# Nanobody mutations against a Pandoraea RNase A-like domain

The target is an RNase A-like domain-containing protein from Pandoraea pulmonicola.

Target sequence: MSEEDLANRLATSNVSSASTFADRATAETAVSAAVNSNKPAIQSYLSGKSSGYLAIEYTSPTPVGTSLNRGATSATSVNNVRVVITKDPTMSTSYRIVTGYPYQ

Starting nanobody, numbered sequentially along the chain: QVQLVETGGGLVQAGGSLRLSCATSGFSFNLFDAGWYRQAPGKERELVASIDSFGKTNYADSVKGRFTISRDNAKNTISLEMNSLKPDDTAVYYCNIETPGDNFRSNWGQGTQVTVSS

Predicted structure:
């Protein structure tokens, strides 16, 4: 997404920032890294009784995308990735990814 | 997939008040940004008020000072308190949750009708 696309997203949505991964390959790598870096937290979540979602985070050594905060004049490169998962007994992993996005 | 239910609409005289509520079963809102939108006949859906996961709010100029959005993460609800209602506020009101990325938004529900008579 271009900076114009991020600004349009802010104009038509309820988010306080709009973000996008640089490309699909970067997104897949970042999400995989977030999962791999958080395996103990995921296992604790899966063995617990929570029916909610889990957010896991990963900071890449290189930028993974861009973010535009509401009210800002320009987008910035960002290295942080948040992935939200939920329990899913139908999956071999026992969870599925709800969403993933870069953030500042 | 993700299902939200809007309630609290109705018919009210100009100058009156209504409180809308948005709820879900089966997941918690605390990780998401949320907002109320409205759509009048023949018009595009517009954002009316938003509240992020940290509680920061934003309002359309047309409702500033009259509407208040709030969230209760323990009850898993988002509310819109509407005061000093005007006929121009007549619309179907929808809530939605989103994340900063471009690949997640809850499905639009049926909404709740607000009708403000003169």
């Amino acid at each position: 997404m271009s900076e114009e696309d991020l600004a349009n997203r802010l104009a038509t949505s309820n988010v306080s920032s709009a973000s996008t991964f640089a490309d699909r390959a970067t997104a897949e790598t970042a999400v995989s890294a977030a999962v791999n870096s958080n395996k103990p937290a995921i296992q604790s979540y899966l063995s617990g009784k929570s029916s909610g979602y889990l957010a896991i985070e990963y900071t890449s050594p290189t930028p993974v995308g861009t973010s535009l905060n509401r009210g800002a004049t320009s987008a910035t490169s960002v290295n942080n990735v948040r992935v939200v998962i939920t329990k899913d007994p139908t999956m071999s992993t026992s969870y599925r990814i709800v969403t993933g996005y870069p953030y500042q | 997939q993700v299902q939200l239910v809007e309630t609290g609409g109705g018919l009210v005289q100009a100058g009156g008040s209504l409180r809308l509520s948005c709820a879900t079963s089966g997941f918690s809102f605390n990780l998401f940004d949320a907002g109320w939108y409205r759509q009048a006949p023949g018009k595009e859906r517009e954002l009316v008020a938003s509240i992020d996961s940290f509680g920061k709010t934003n309002y359309a100029d047309s409702v500033k000072g009259r509407f208040t959005i709030s969230r209760d993460n323990a009850k898993n609800t988002i509310s819109l308190e509407m005061n000093s209602l005007k006929p121009d506020d007549t619309a179907v009101y929808y809530c939605n949750i989103e994340t900063p990325g471009d690949n997640f938004r809850s499905n639009w529900g049926q909404g709740t009708q607000v009708t403000v008579s003169s």

All structures and binding effects here are computed, and none has been measured.

## 1. What do A to S at position 34 and N to Y at position 58 do?

Result: The design is more likely to bind, by the model, and becomes the parent. In CDR2, N58 only brushes target R70, whereas the larger Y58 ring lies against it. Position 34 stays marginal. Binder S50 and S53 gain hydrogen bonds to target N14 and R82, while binder L31 and D33 each give up a contact. Neither mutation can be credited alone.

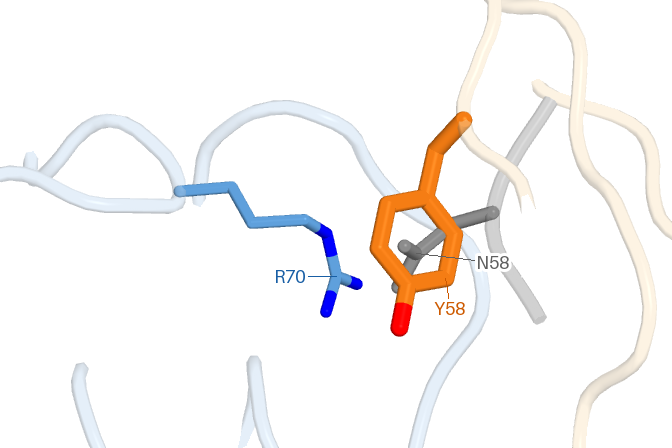
N to Y at position 58 beside target R70, with the old side chain gray, the new one orange and target residues blue. These views use one predicted model apiece and draw its polar contacts as dashes; a bond that most other predictions lack is treated as absent in the text.

## 2. What about S to D at position 28 and F to W at position 54?

Result: Predicted binding is less likely, so the parent stays. F54 rests against target R82 and Y103, but here W54 finds no stable contact, which may explain the drop. Position 28 in CDR1 has no steady partner before or after.

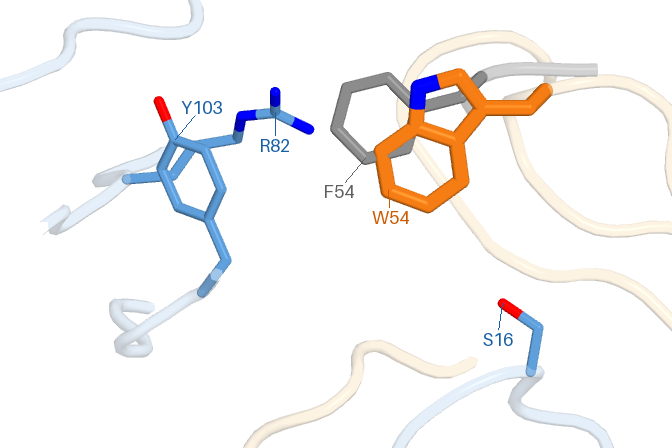
F to W at position 54, with target S16, R82 and Y103.

## 3. How do S to Y at position 50 and D to Q at position 102 fare?

Result: The model makes binding far less likely and cannot place the nanobody reliably. In the parent, little S50 hydrogen-bonds to the target N14 backbone, and D102 forms a salt bridge with target R9. Tyrosine may crowd the first site, and glutamine lacks the charge for the second.

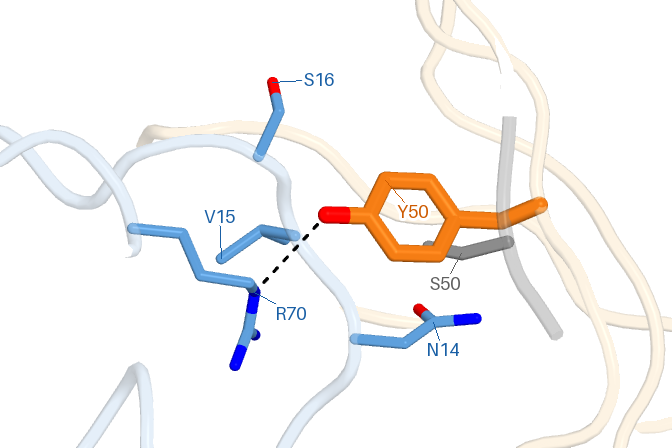
S to Y at position 50, with target N14, V15, S16 and R70.

## 4. What if F to L at position 29 accompanies F to W at position 54?

Result: This design is more likely to bind, by the model, and is the new parent. W54 now keeps the aromatic packing on target R82 and Y103, so tryptophan can fit here. L29 has no steady contact, but nearby binder S28 and L31 engage target Y53 and A55, suggesting that CDR1 settles differently. Binder Y37 also meets target S13.

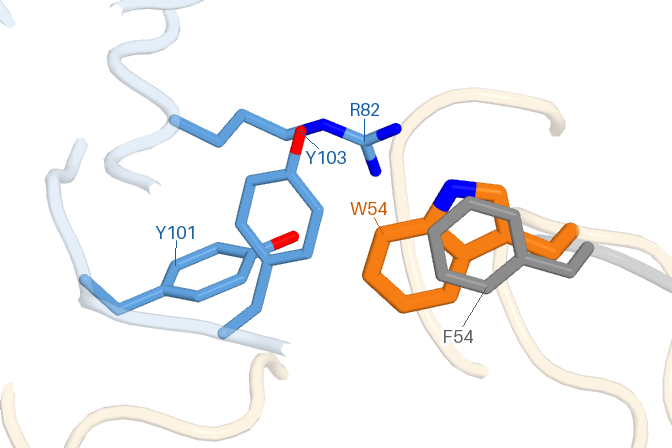
F to W at position 54, with target R82, Y101 and Y103.

## 5. What follows from Y to F at position 58 and G to S at position 101?

Result: The predicted chance of binding is about the same, and the parent is kept. F58 still lies on target R70, so the hydroxyl seems dispensable. A backbone hydrogen bond to target R9 shifts from binder P100 to S101. Binder E98 gains a salt bridge to that arginine, but binder R105 brings a like charge close, perhaps offsetting it.

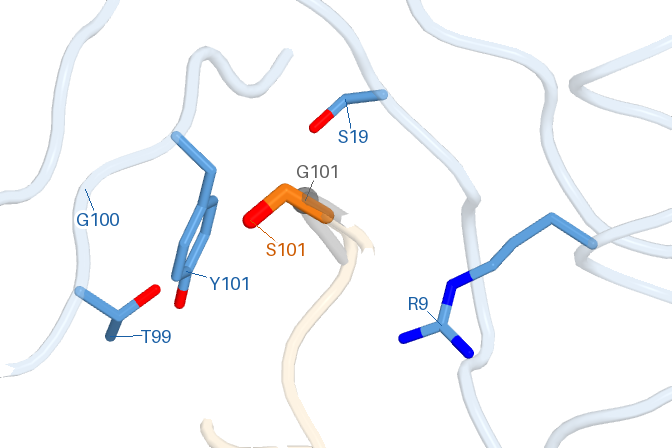
G to S at position 101, with target R9, S19, T99, G100 and Y101.

## 6. What happens with D to F at position 33 and S to V at position 34?

Result: Binding becomes much less likely in the model, with no dependable arrangement of the complex. The parent's D33 sits against target V15, and S34 grazes target N14. Two bulkier, hydrophobic residues may suit this mostly polar loop poorly.

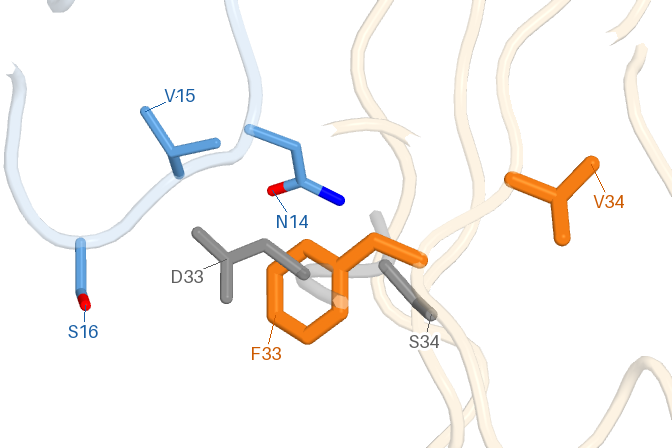
D to F at position 33 and S to V at position 34, with target N14, V15 and S16.

## 7. How about G to N at position 35 and P to T at position 100?

Result: The design is far less likely to bind, by the model, and its placement is uncertain. In the parent's CDR3, P100 packs on target Y101 while its backbone hydrogen-bonds to target R9 and S19. Threonine may loosen that geometry, or a side chain at position 35 may intrude near target N14.

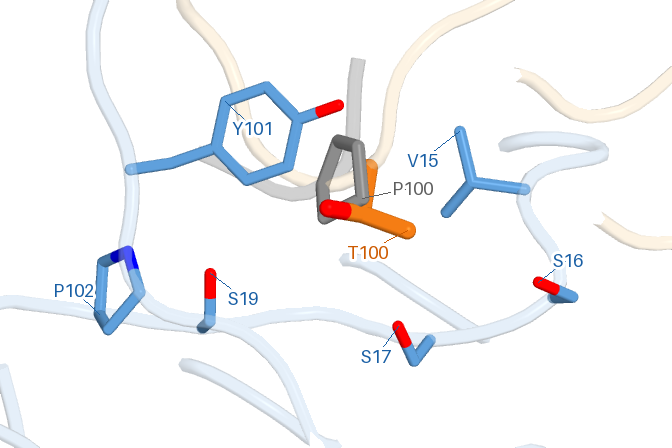
P to T at position 100, with target V15, S16, S17, S19, Y101 and P102.

## 8. What comes of N to D at position 103 and S to T at position 106?

Result: The model finds this design more likely to bind, and it takes over as parent. D103 keeps asparagine's packing and hydrogen bond with target T99 and adds a bond to the target G100 backbone, a natural role for a carboxylate. Binder F32 also reaches target V98. Position 106 makes no lasting contact, so D103 is the likelier contributor, though it is not tested alone.

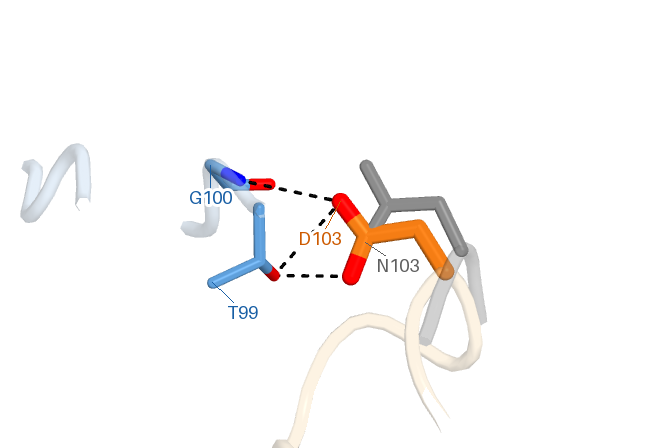
N to D at position 103, with target T99 and G100.

## 9. What do N to I at position 96 and F to V at position 104 change?

Result: Binding is predicted to be far less likely, and no reliable complex emerges. The parent's F104 covers target V98, which a short valine may not reach. N96 bonds to target N14 through its backbone, so isoleucine could do harm by reshaping the base of CDR3.

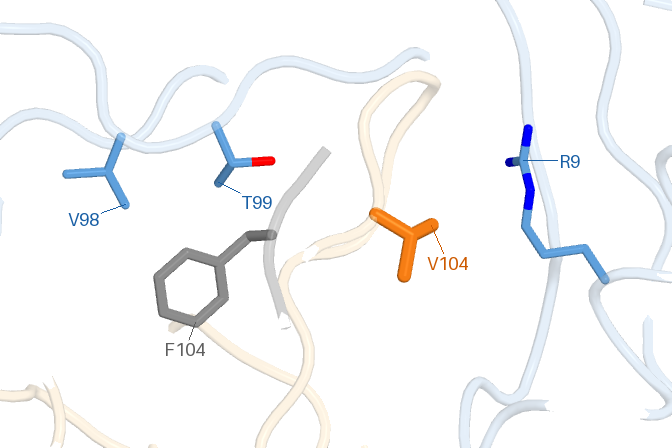
F to V at position 104, laid onto the parent's pose, with target R9, V98 and T99.

## 10. How does the model treat T to H at position 99 and D to E at position 103?

Result: It makes binding much less likely and settles on no clear binding position. Binder T99 and D103 both hydrogen-bond to target T99 in the parent, and binder T99 also packs on target Y101. Larger side chains may overshoot these close partners, even though glutamate keeps the charge.

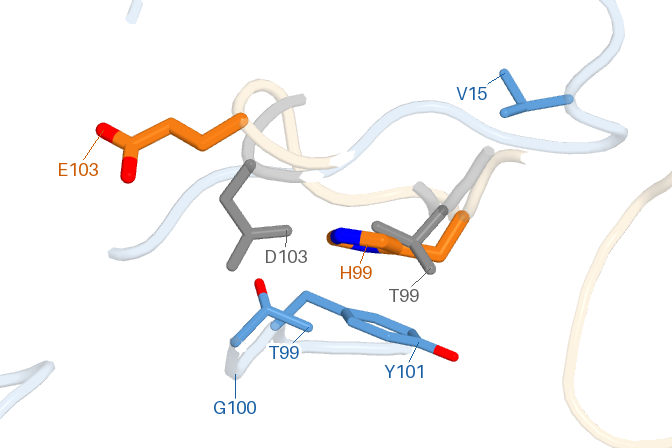
T to H at position 99 and D to E at position 103, with target V15, T99, G100 and Y101.

## 11. What about S to P at position 28 and R to T at position 105?

Result: This design is less likely to bind, by the model. P28 packs on target Y53 but loses serine's hydrogen bond to that backbone, a plausible cost. Position 105 loses its faint contact with target T12 and S13. A new contact between binder W54 and target Y101 does not appear to compensate.

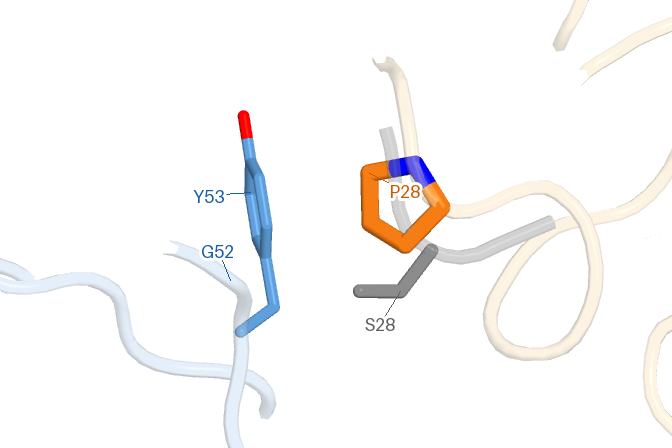
S to P at position 28, with target G52 and Y53.

## 12. Where do I to L at position 97 and P to S at position 100 lead?

Result: The modelled likelihood of binding falls sharply. The contacts do not explain this: S100 keeps all of proline's and adds hydrogen bonds to target S17, while position 97 still just skims target N14. Proline's rigidity may matter more than extra bonds, although L97 could share the blame.

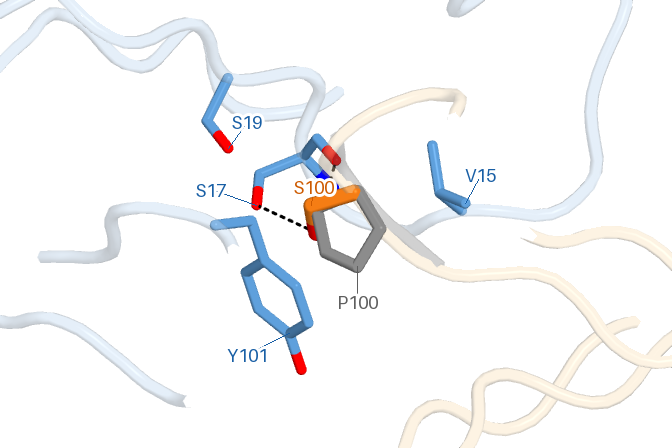
P to S at position 100, with target V15, S17, S19 and Y101.

## 13. What is the effect of F to N at position 32 and D to L at position 52?

Result: By the model, binding is far less likely, and the nanobody has no trustworthy placement. The parent's F32 spans target Y53 and V98, and D52 hydrogen-bonds to target S16. The mutations put a small polar group on a hydrophobic patch and a hydrophobic group beside a hydroxyl, so either could be responsible.

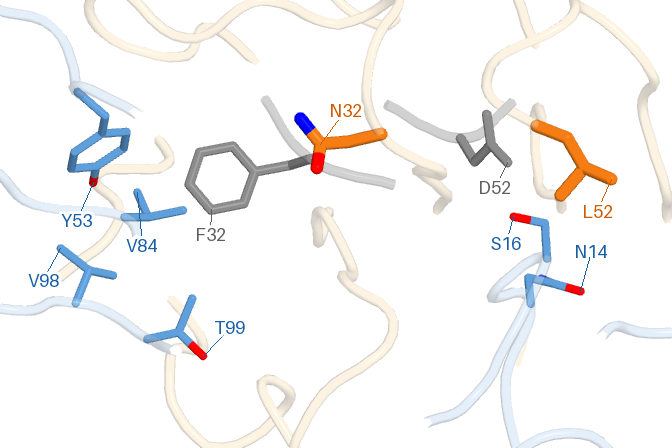
F to N at position 32 and D to L at position 52, with target N14, S16, Y53, V84, V98 and T99.

## 14. How do D to M at position 103 and F to W at position 104 compare with the parent?

Result: They leave the design less likely to bind in the model. Methionine cannot replace aspartate's hydrogen bonds, and M103 loses hold of target T99 and G100. W104 still covers target V98, but binder F32 leaves that residue and binder T99 leaves target T99. This suggests the neighboring contacts support one another.

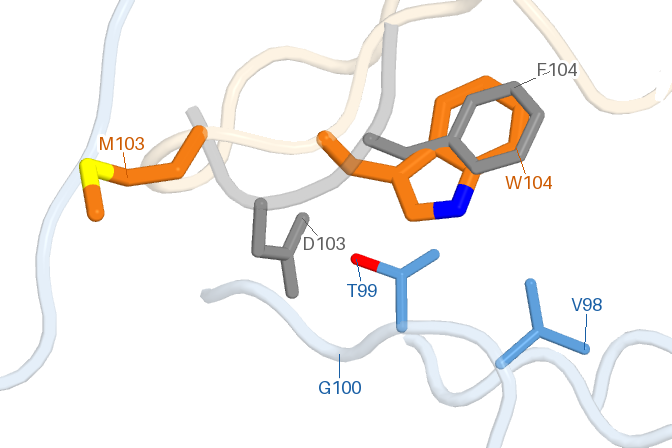
D to M at position 103 and F to W at position 104, with target V98, T99 and G100.

## 15. What if D to N at position 33 joins P to Q at position 100?

Result: Predicted binding is much less likely. N33 stays on target V15, and Q100 retains proline's contacts while adding target S17. The losses are elsewhere: binder D52 stops packing on target S16, binder W54 leaves target Y103, and the salt bridge from binder D102 to target R9 breaks. A more flexible CDR3 or the missing charge at position 33 might shift the fit.

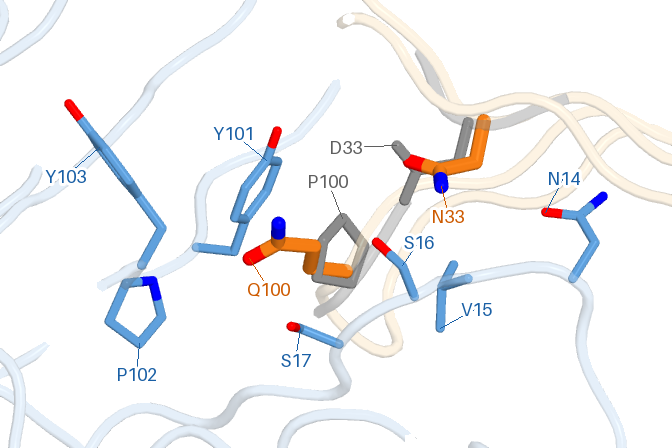
P to Q at position 100 and D to N at position 33, with target N14, V15, S16, S17, Y101, P102 and Y103.

## 16. What do K to F at position 56 and R to Q at position 105 bring?

Result: The model rates the design less likely to bind. Neither new residue holds a target contact, and R105's light touch on target T12 and S13 is gone. Binder D102 trades its salt bridge with target R9 for packing on target M1, a possible indirect cause.

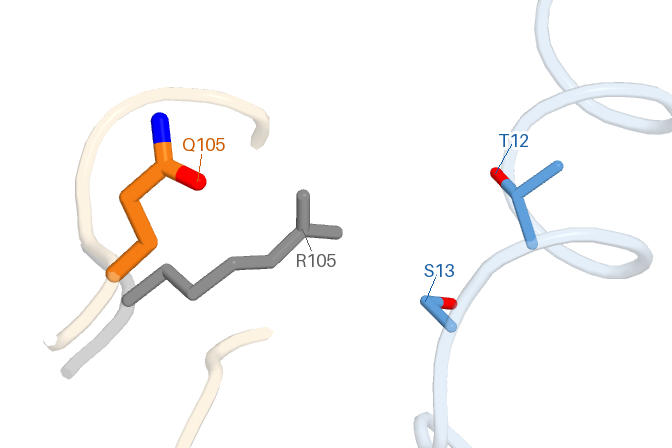
R to Q at position 105, with target T12 and S13.

## 17. What happens with S to D at position 34 and P to Y at position 100?

Result: The design is far less likely to bind, by the model, and yields no convincing complex. Tyrosine replaces the compact proline that rests on target Y101, and aspartate puts a charge where S34 grazes target N14. Either might disrupt the fit.

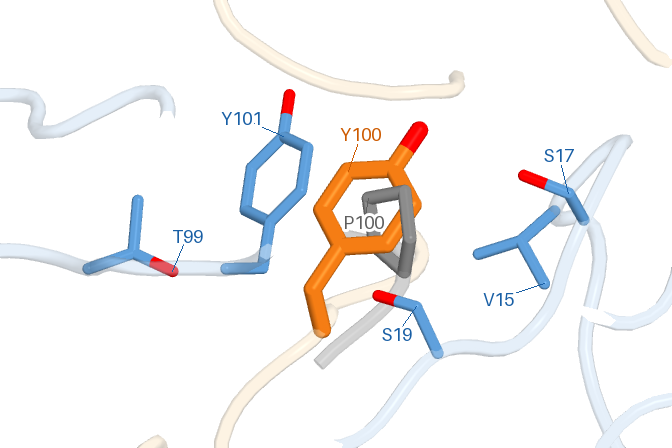
P to Y at position 100, laid onto the parent's pose, with target V15, S17, S19, T99 and Y101.

## What does this target want from a binder?

The best overall is design 8, which carries the mutations of designs 1, 4 and 8. By the model, it is far more likely to bind than the starting nanobody, and its interface is predicted with confidence.

Final sequence: QVQLVETGGGLVQAGGSLRLSCATSGFSLNLFDSGWYRQAPGKERELVASIDSWGKTYYADSVKGRFTISRDNAKNTISLEMNSLKPDDTAVYYCNIETPGDDFRTNWGQGTQVTVSS

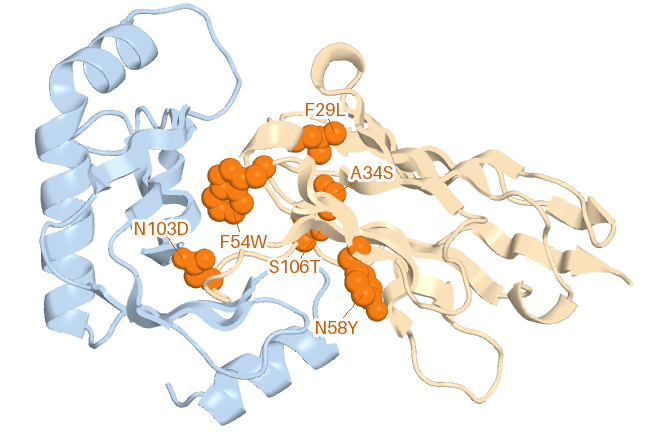
The final complex, with the target pale blue, the binder pale orange and side chains that differ from the start as orange spheres.

The predictions favor a binder that surrounds the target's S13 to S16 loop with hydrogen bonds, from Y37, a small S50, D52, E98 and the N96 backbone. They favor aromatic rings on the flanking surfaces: binder F27 and F32 on target Y53, F32 and F104 on target V98, W54 on target R82 and Y103, and Y or F at position 58 on target R70.

In CDR3, they favor proline at position 100, compact polar T99 and D103 against target T99, and an acidic D102 facing target R9.

Because mutations come in pairs, the warnings are inferences. The predictions argue against bulky or hydrophobic replacements at binder positions 33, 50 and 52, smaller residues at 32 and 104, and longer ones at 99 and 103. Every design that replaces P100 is predicted to do far worse, even when it gains contacts, and both that replace R105 also fall behind.